The target is 8-oxo-dGTP diphosphatase from Nocardioides.

Target sequence: MPDGTDRRAVVGAAIVRDGRVLACRRTEPPALAGGWELPGGKVEPGETPEHALVREGHEELGLALRVERWLDGVSDIGADLRLRIAVTRLDGPFAPYPVDHDRLRWLGADELRDVAWLESDVPFLDQLHDVLVDDVRGTMAP

Starting binder sequence: VEEARRRVREKAREMLREFRRAWRERGGSGSLRAYNRFYLEDFEPFFKRYYEEVLPRAAGIEIEQ

Computed backbone of the complex, before any changes:
């Protein structure tokens, strides 16, 4: 039930593998086309945020995702939506079938600013940098 | 390309609704891992086939490492 003031939850997946995160370039709507994002969508009534991420992975990319943890903070998308980002891992093969994206790019920590992120995703980039650095250290630990 | 993407999107929504219905009919209150396994085994192969038939290769989808 909307009481006219609360923003709807949107979730985005930071899909992390081998010290890199998957950035996706949108094709729609025209106002957002060409912008890069962490893929996701709105949480549906009665759905947990984690279930929404897993569902959106199926629907948007054809990927099976596992939610590892949430990043701190939220980002407003306009007046009506509030974005949260979770670190996710692949829970199946990487064989994407992008529905609304025309470019996918694995970005390392030092490459995060090489693409034109949507404004709503920008506040998460410093945290993502640290996530990716830590992922590399964990992979390279003696 | 735009029309093919629209058709893929519409089909994805349709198939996802059917997938969710099938999951519920199995008594699907299981883990998200079980949900993913059901998707990968029972639905993804059929969506993949539709996707490959509809979305033109010249659409310029690019995956960079």
């Amino acid at each position: 039930m909307p009481d006219g003031t609360d923003r709807r939850a949107v979730v985005g997946a930071a899909i992390v593998r081998d010290g890199r995160v998957l950035a996706c370039r949108r094709t729609e709507p025209p106002a957002l086309a060409g912008g890069w994002e962490l893929p996701g969508g709105k949480v549906e009534p009665g759905e947990t945020p984690e279930h929404a991420l897993v569902r959106e992975g199926h629907e948007e990319l054809g990927l099976a995702l596992r939610v590892e943890r949430w990043l701190d903070g939220v980002s407003d998308i306009g007046a009506d939506l509030r974005l949260r980002i979770a670190v996710t891992r692949l829970d199946g093969p990487f064989a994407p079938y992008p529905v609304d994206h025309d470019r996918l790019r694995w970005l390392g920590a030092d490459e995060l600013r090489d693409v034109a992120w949507l404004e709503s995703d920008v506040p998460f980039l410093d945290q993502l940098h640290d996530v990716l650095v830590d992922d590399v250290r964990g992979t390279m630990a003696p | 390309v735009e029309e093919a993407r629209r058709r893929v999107r519409e089909k994805a929504r349709e198939m996802l609704r059917e997938f969710r219905r099938a999951w519920r009919e199995r008594g699907g209150s299981g883990s998200l891992r079980a949900y993913n396994r059901f998707y990968l085994e029972d639905f993804e192969p059929f969506f993949k086939r539709y996707y490959e038939e509809v979305l033109p290769r010249a659409a310029g989808i690019e995956i960079e490492q």

All structures and outcomes here are computed predictions, and none has been checked by experiment.

## Variant 1

In the starting binder, the first parent sequence, Lys48 and Tyr51 rest against target Tyr97. Tyr51 also touches target Pro98 and hydrogen-bonds to its backbone. What does Lys48Leu + Tyr51Phe do?

Prediction: The effect is negative. Both new side chains still meet Tyr97, but the Pro98 contacts disappear. Phenylalanine lacks tyrosine's hydroxyl, so the missing hydrogen bond is a plausible cause.

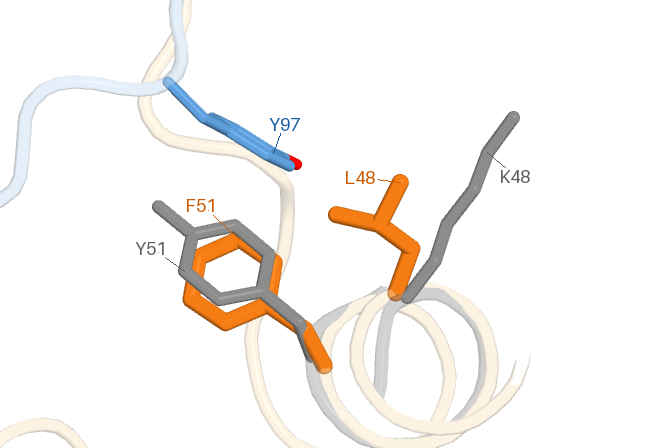
Tyr51Phe + Lys48Leu near target Tyr97, with the old binder overlaid on the new pose, old side chains gray, new ones orange and target residues blue. In every panel, a dashed line is a polar contact in that particular model; a bond that most other predictions lack is treated as absent in the text.

## Variant 2

Binder Arg33 grazes target Asp91. Binder Glu62 pairs its backbone with target Asp102 and Leu104 and forms a salt bridge with Arg103. How does Arg33Lys + Glu62Asp fare?

Prediction: The pair is tolerated, with no clear gain, so the parent stays. Lys33 forms a salt bridge with Asp91, and Asp62 keeps the backbone pairing and the Arg103 bridge. Preserving both charges probably helps.

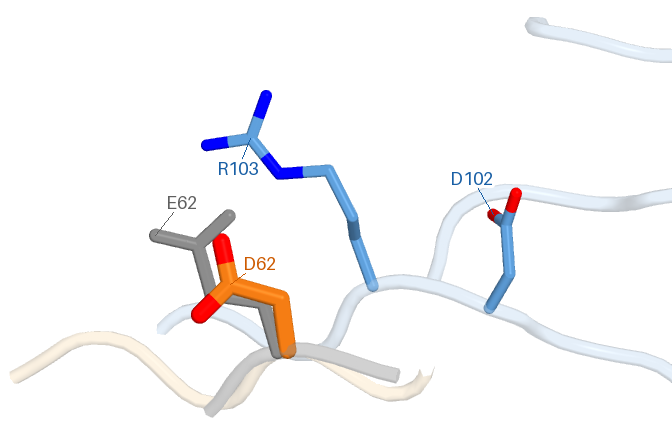
Glu62Asp beside target Asp102 and Arg103.

## Variant 3

Binder Arg9 contacts target Val99 and forms salt bridges with Glu28 and Asp100, while binder Tyr35 lies against target His51, Val54 and His58. What follows from Arg9Met + Tyr35Leu?

Prediction: The variant is damaging. Uncharged Met9 retains only Val99, and the smaller Leu35 no longer reaches His58. Either loss could be responsible.

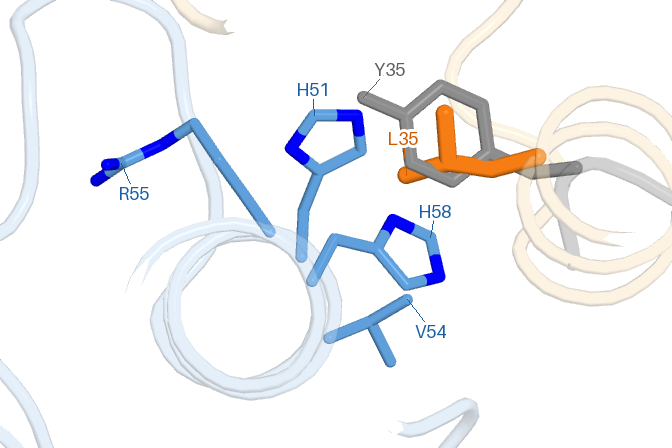
Tyr35Leu with target His51, Val54, Arg55 and His58.

## Variant 4

Binder Tyr39 touches target His58 and Gly62, binder Glu44 touches target Tyr97, and binder Ile61 touches target Pro98. What is expected of Tyr39Met + Glu44Asn + Ile61Val?

Prediction: The effect is neutral, and the parent is retained. Met39 keeps His58, Asn44 only brushes Gly62, and Val61 meets both Pro98 and Asp102. Small gains and losses may cancel.

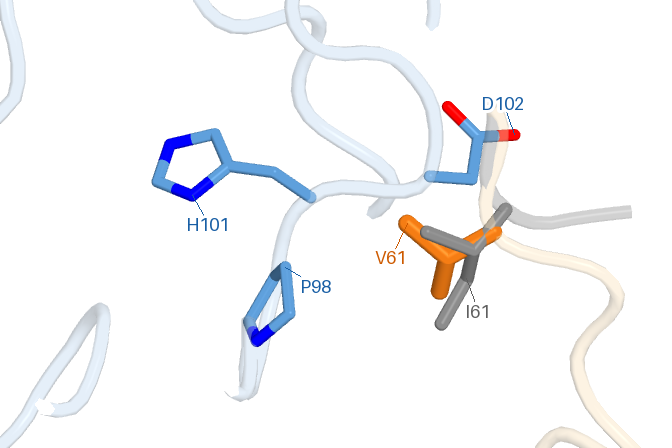
Ile61Val near target Pro98, His101 and Asp102.

## Variant 5

Binder Asn36 hydrogen-bonds to target His58, Asp91 and the Leu65 backbone, and sits against Ala64. Binder Phe47 leans on target Tyr97. What happens with Asn36Ser + Phe47His?

Prediction: The effect is strongly negative, and the binder cannot be placed reliably. Serine may be too short to span the partners of asparagine's amide, and histidine is more polar than phenylalanine, but their shares cannot be separated.

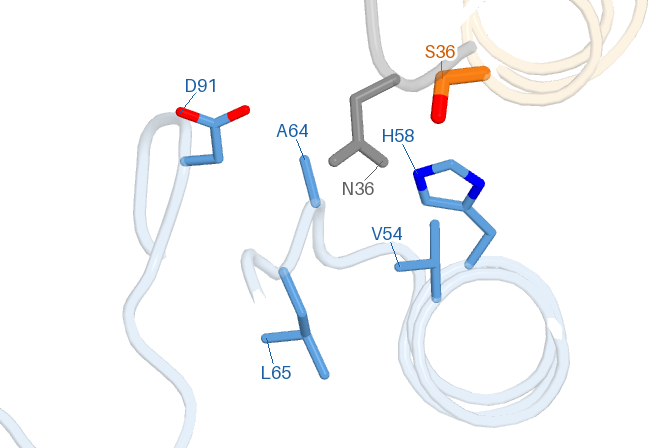
Asn36Ser among target Val54, His58, Ala64, Leu65 and Asp91.

## Variant 6

Binder Arg20 forms a salt bridge with target Glu44 but lies against the like-charged Arg55. Binder Arg37 bonds to target Asp91 through charge and a backbone hydrogen bond, and binder Leu55 skims target Pro98. How does Arg20Thr + Arg37Met + Leu55Phe compare?

Prediction: It is tolerated but does not replace the parent. Thr20 and Phe55 have no lasting target contact, and Met37 hardly reaches Asp91. The old salt bridges seem dispensable here, perhaps offset by reduced repulsion and new hydrogen bonds from binder Tyr39 and Glu44.

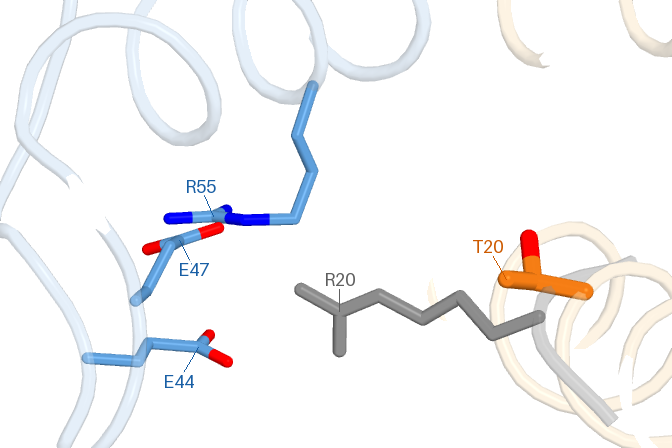
Arg20Thr near target Glu44, Glu47 and Arg55.

## Variant 7

Binder Tyr35 covers target His51, Val54 and His58, and binder Glu62 pairs with target Arg103 and the neighboring backbone. What does Tyr35His + Glu62Lys bring?

Prediction: The result is negative. His35 gains a hydrogen bond to His51 but loses Val54. Lys62 keeps the backbone pairing without the salt bridge. Reduced nonpolar packing and a positive charge near Arg103 may both contribute.

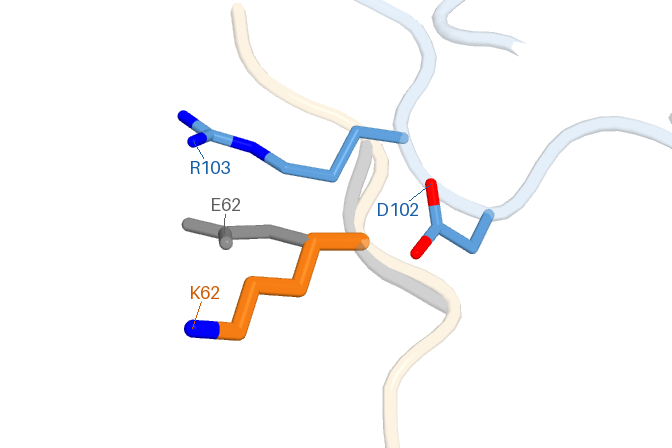
Glu62Lys beside target Asp102 and Arg103.

## Variant 8

Binder Leu16, in the first helix, sits against target Arg55 and Glu59. Binder Ile61, in a loop, meets target Pro98. What is the effect of Leu16Met + Ile61Val?

Prediction: It is positive, and this variant becomes the parent sequence. Met16 contacts His58 and Glu59, while Val61 adds Asp102. Flexible methionine may fit the target helix more closely. Ile61Val also appeared in a neutral combination, which hints at Met16 without isolating it.

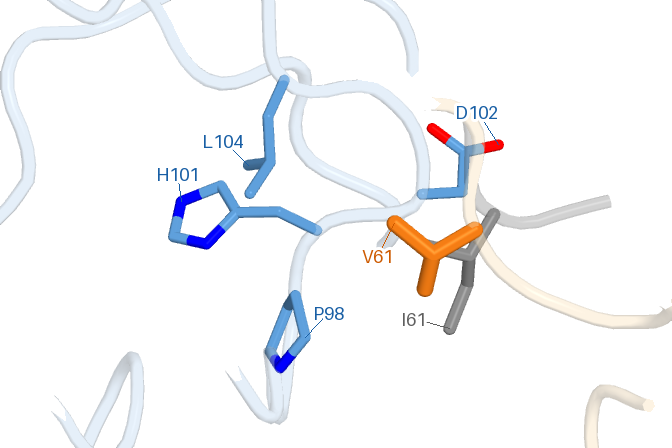
Ile61Val with target Pro98, His101, Asp102 and Leu104.

## Variant 9

Binder Arg9 lies against target Glu28, Val99 and Asp100, forming a salt bridge with the last. Binder Arg57 hydrogen-bonds to target Tyr97. How does Arg9Asp + Arg57Trp perform?

Prediction: It is severely damaging. Asp9 keeps Val99 but puts a negative charge beside Asp100, and Trp57 finds no stable partner. Repulsion at this acidic patch is a likely contributor.

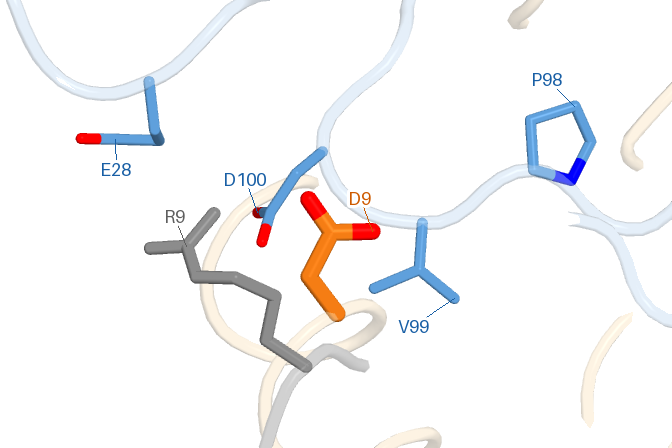
Arg9Asp near target Glu28, Pro98, Val99 and Asp100.

## Variant 10

Binder Glu44 lightly touches target Gly62 and Tyr97, binder Phe47 rests on target Tyr97, and binder Pro56 has no consistent target contact. What comes of Glu44Asp + Phe47Leu + Pro56Gly?

Prediction: A large negative effect follows. Asp44 only brushes Gly62, and neither Leu47 nor Gly56 holds a target contact. Losing the aromatic ring may weaken packing, while aspartate and glycine could loosen the binder's helix and loop.

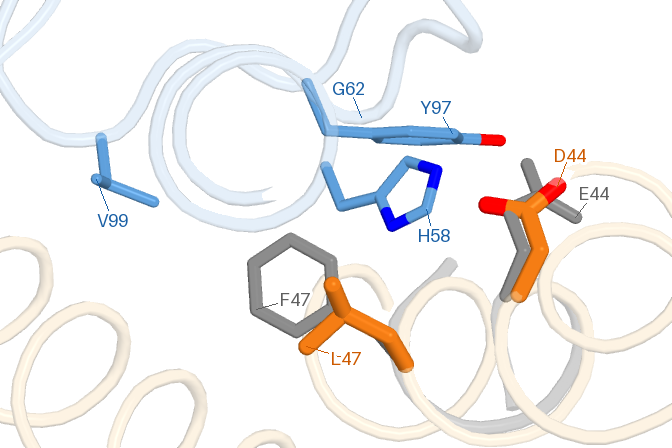
Glu44Asp + Phe47Leu with target His58, Gly62, Tyr97 and Val99.

## Variant 11

Binder Arg20 contacts target Glu44 and Arg55, binder Tyr35 covers target His51, Val54 and His58, and binder Arg37 bonds to target Asp91. What about Arg20Asn + Tyr35Asp + Arg37Gln?

Prediction: The combination is highly damaging, leaving no trustworthy binding pose. Both arginines were replaced without harm in variant 6, so suspicion falls on Asp35, a small charged residue in place of a packing ring.

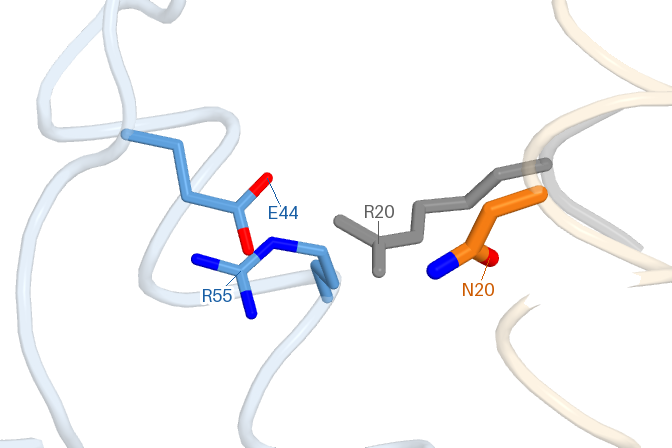
Arg20Asn near target Glu44 and Arg55, with the variant overlaid on the parent's pose.

## Variant 12

Binder Val8 grazes target Val99, binder Leu40 sits on target Ala64, and binder Arg57 hydrogen-bonds to target Tyr97. Where does Val8Leu + Leu40Arg + Arg57Gly lead?

Prediction: The variant is advantageous and becomes the new parent sequence. The longer Leu8 settles against Val99. Arg40 keeps Ala64 and adds a salt bridge and a backbone hydrogen bond with Asp91. These gains apparently outweigh losing the Tyr97 bond at Gly57, though no single change can be credited.

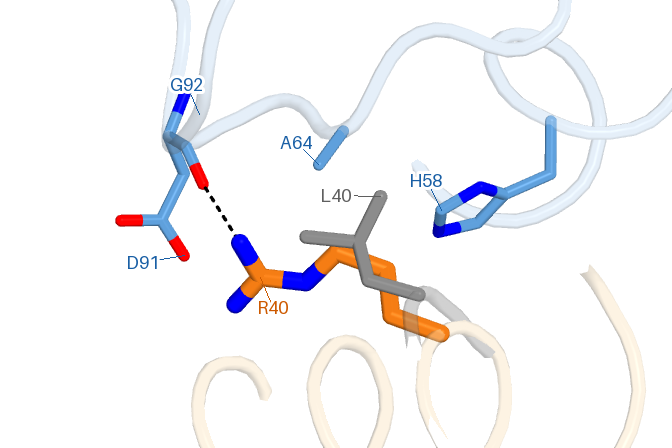
Leu40Arg with target His58, Ala64, Asp91 and Gly92.

## Variant 13

Binder Arg7 has no regular contact with the target, and binder Tyr39 lies against target His58. What does Arg7Glu + Tyr39Met do?

Prediction: The effect is strongly negative. Glu7 stays clear of the target and Met39 keeps His58, although binder Leu8 loses target Val99. The contacts explain little of the drop, and Tyr39Met was tolerated in variant 4.

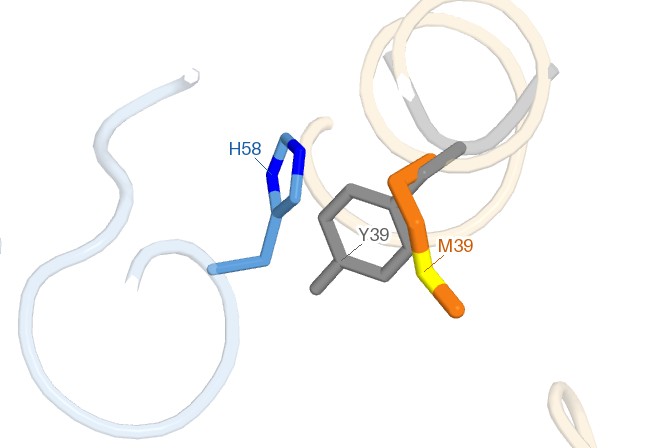
Tyr39Met beside target His58.

## Variant 14

Binder Arg9 touches target Val99 and forms salt bridges with Glu28 and Asp100. Binder Ala12 just reaches target Glu59. How does Arg9Gln + Ala12Thr fare?

Prediction: It proves very damaging. Gln9 hydrogen-bonds to Asp100 and the Val99 backbone, and Thr12 meets Val99. Neutral hydrogen bonds may be a poor substitute for the salt bridges, and branched threonine may also strain the helix.

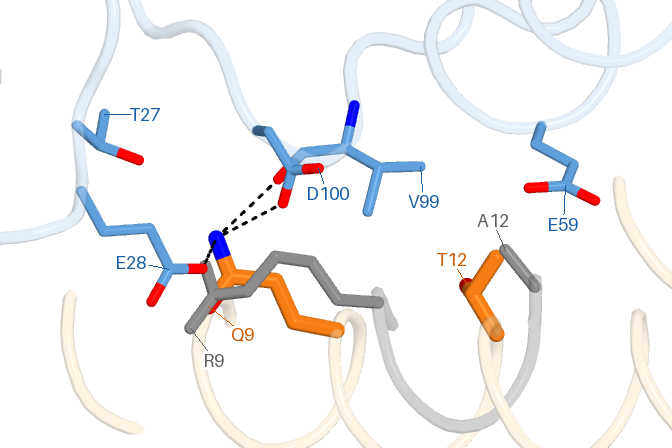
Arg9Gln + Ala12Thr among target Thr27, Glu28, Glu59, Val99 and Asp100.

## Variant 15

Binder Leu8 rests on target Val99, binder Arg9 pairs with target Glu28 and Asp100, and binder Asn36 hydrogen-bonds to target His58, Leu65 and Asp91. What follows from Leu8Arg + Arg9Ile + Asn36Lys?

Prediction: The effect is negative and large. Arg8 loses contact, Ile9 scarcely touches Val99, and Lys36 meets only Val54. Removing nonpolar packing, salt bridges and a hydrogen-bond network together probably accounts for it.

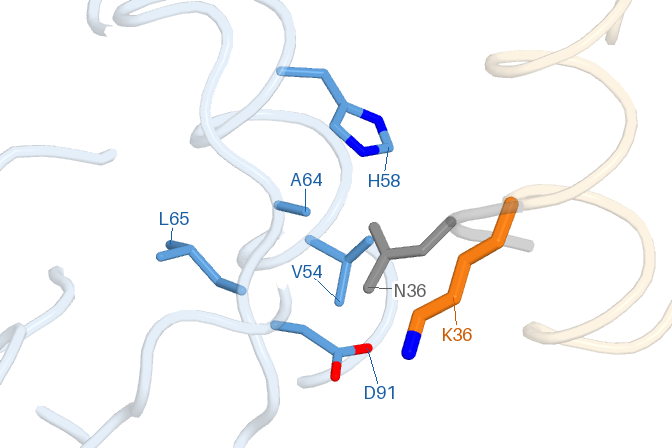
Asn36Lys among target Val54, His58, Ala64, Leu65 and Asp91.

## Variant 16

Binder Leu32 lies against target Glu50 and His51, binder Tyr39 against target His58, and binder Arg40 contacts target Ala64 and Asp91. What is expected of Leu32Glu + Tyr39Gln + Arg40Leu?

Prediction: Substantial damage results. Glu32 shifts to Val54, Gln39 keeps His58, and Leu40 touches His58 and Ala64 without bonding to Asp91. Leu40 served in earlier parents, so the acid introduced near Glu50 or the lost ring at position 39 may add to the cost.

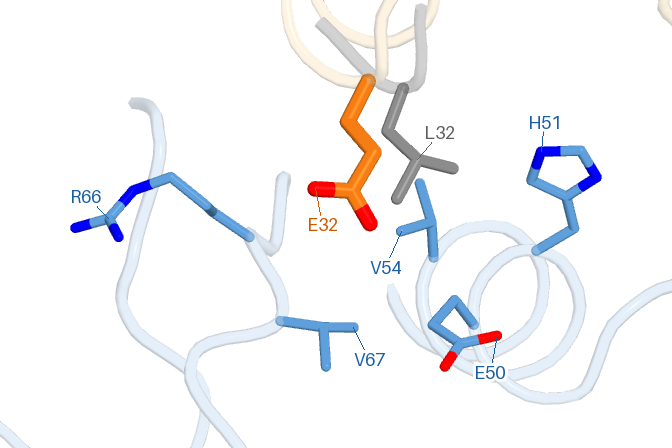
Leu32Glu near target Glu50, His51, Val54, Arg66 and Val67.

## Variant 17

In this parent, binder Glu44 brushes target Gly62 and binder Phe47 rests on target Val99. What happens with Glu44Asp + Phe47Leu?

Prediction: The pair is strongly damaging. Asp44 hydrogen-bonds to His58 and Leu47 keeps Val99, but binder Met16 loses target His58 and binder Asn36 loses target Ala64. The binder may sit differently, and the drop in variant 10 evidently need not depend on Pro56Gly.

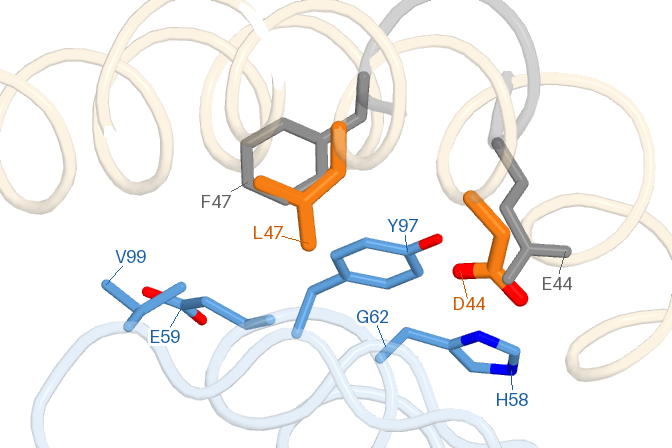
Phe47Leu + Glu44Asp with target His58, Glu59, Gly62, Tyr97 and Val99.

## Variant 18

Binder Tyr39 contacts target His58, and binder Phe47 contacts target Val99. How does Tyr39Met + Phe47Leu compare?

Prediction: The effect is negative. Met39 holds His58, while Leu47 only skims His58, Glu59 and Val99. Every variant replacing Phe47 fares worse, which suggests its ring matters, though it is never changed alone.

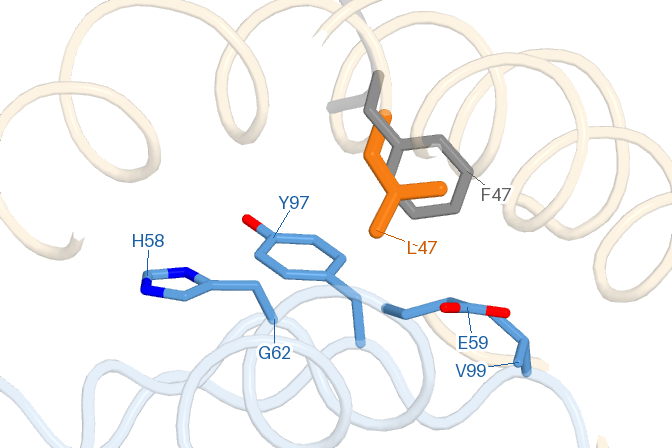
Phe47Leu with target His58, Glu59, Gly62, Tyr97 and Val99.

## What the predictions favor

The best design is variant 12, carrying Val8Leu + Leu16Met + Leu40Arg + Arg57Gly + Ile61Val. Its modelled interface is confident, and it is predicted to be far better than the start.

Final binder sequence: VEEARRRLREKAREMMREFRRAWRERGGSGSLRAYNRFYREDFEPFFKRYYEEVLPGAAGVEIEQ

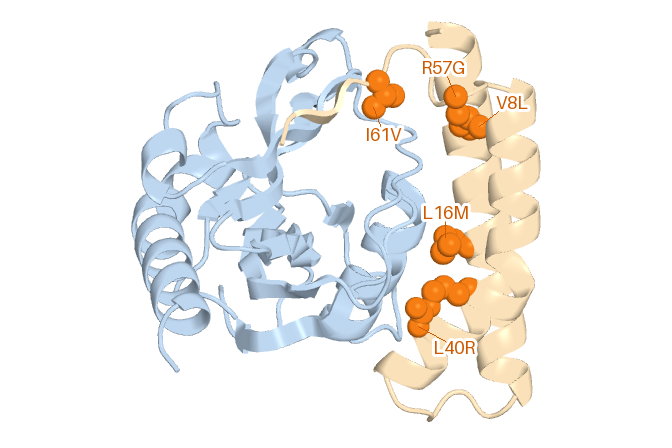
The whole final complex, with the target pale blue, the binder pale orange and side chains that differ from the start as orange spheres.

Since changes always come in groups, individual preferences are inferences. In the binder's first helix, the predictions favor leucine at 8 against target Val99, arginine at 9 facing target Glu28 and Asp100, and flexible methionine at 16 along target Arg55, His58 and Glu59.

In the second helix, they favor nonpolar Leu32 and aromatic Tyr35 near target His51, the amide of Asn36 linking target His58, Leu65 and Asp91, and a positive Arg40 reaching that same aspartate. Binder Phe47 and Tyr51 supply rings for the target's Tyr97 to Val99 loop, with Tyr51 also hydrogen-bonding to its backbone.

At the binder's end, Val61 fits against target Pro98, and residues 62 to 64 pair with the target strand, with acidic side chains at 62 and 64 facing target Arg103 and Arg105.

Binder positions 20, 33, 37 and 55 appear more forgiving. The predictions argue against removing the positive charge at 9, placing acids at 32 or 35, putting lysine at 62, or replacing Asn36 or the rings at 35, 47 and 51.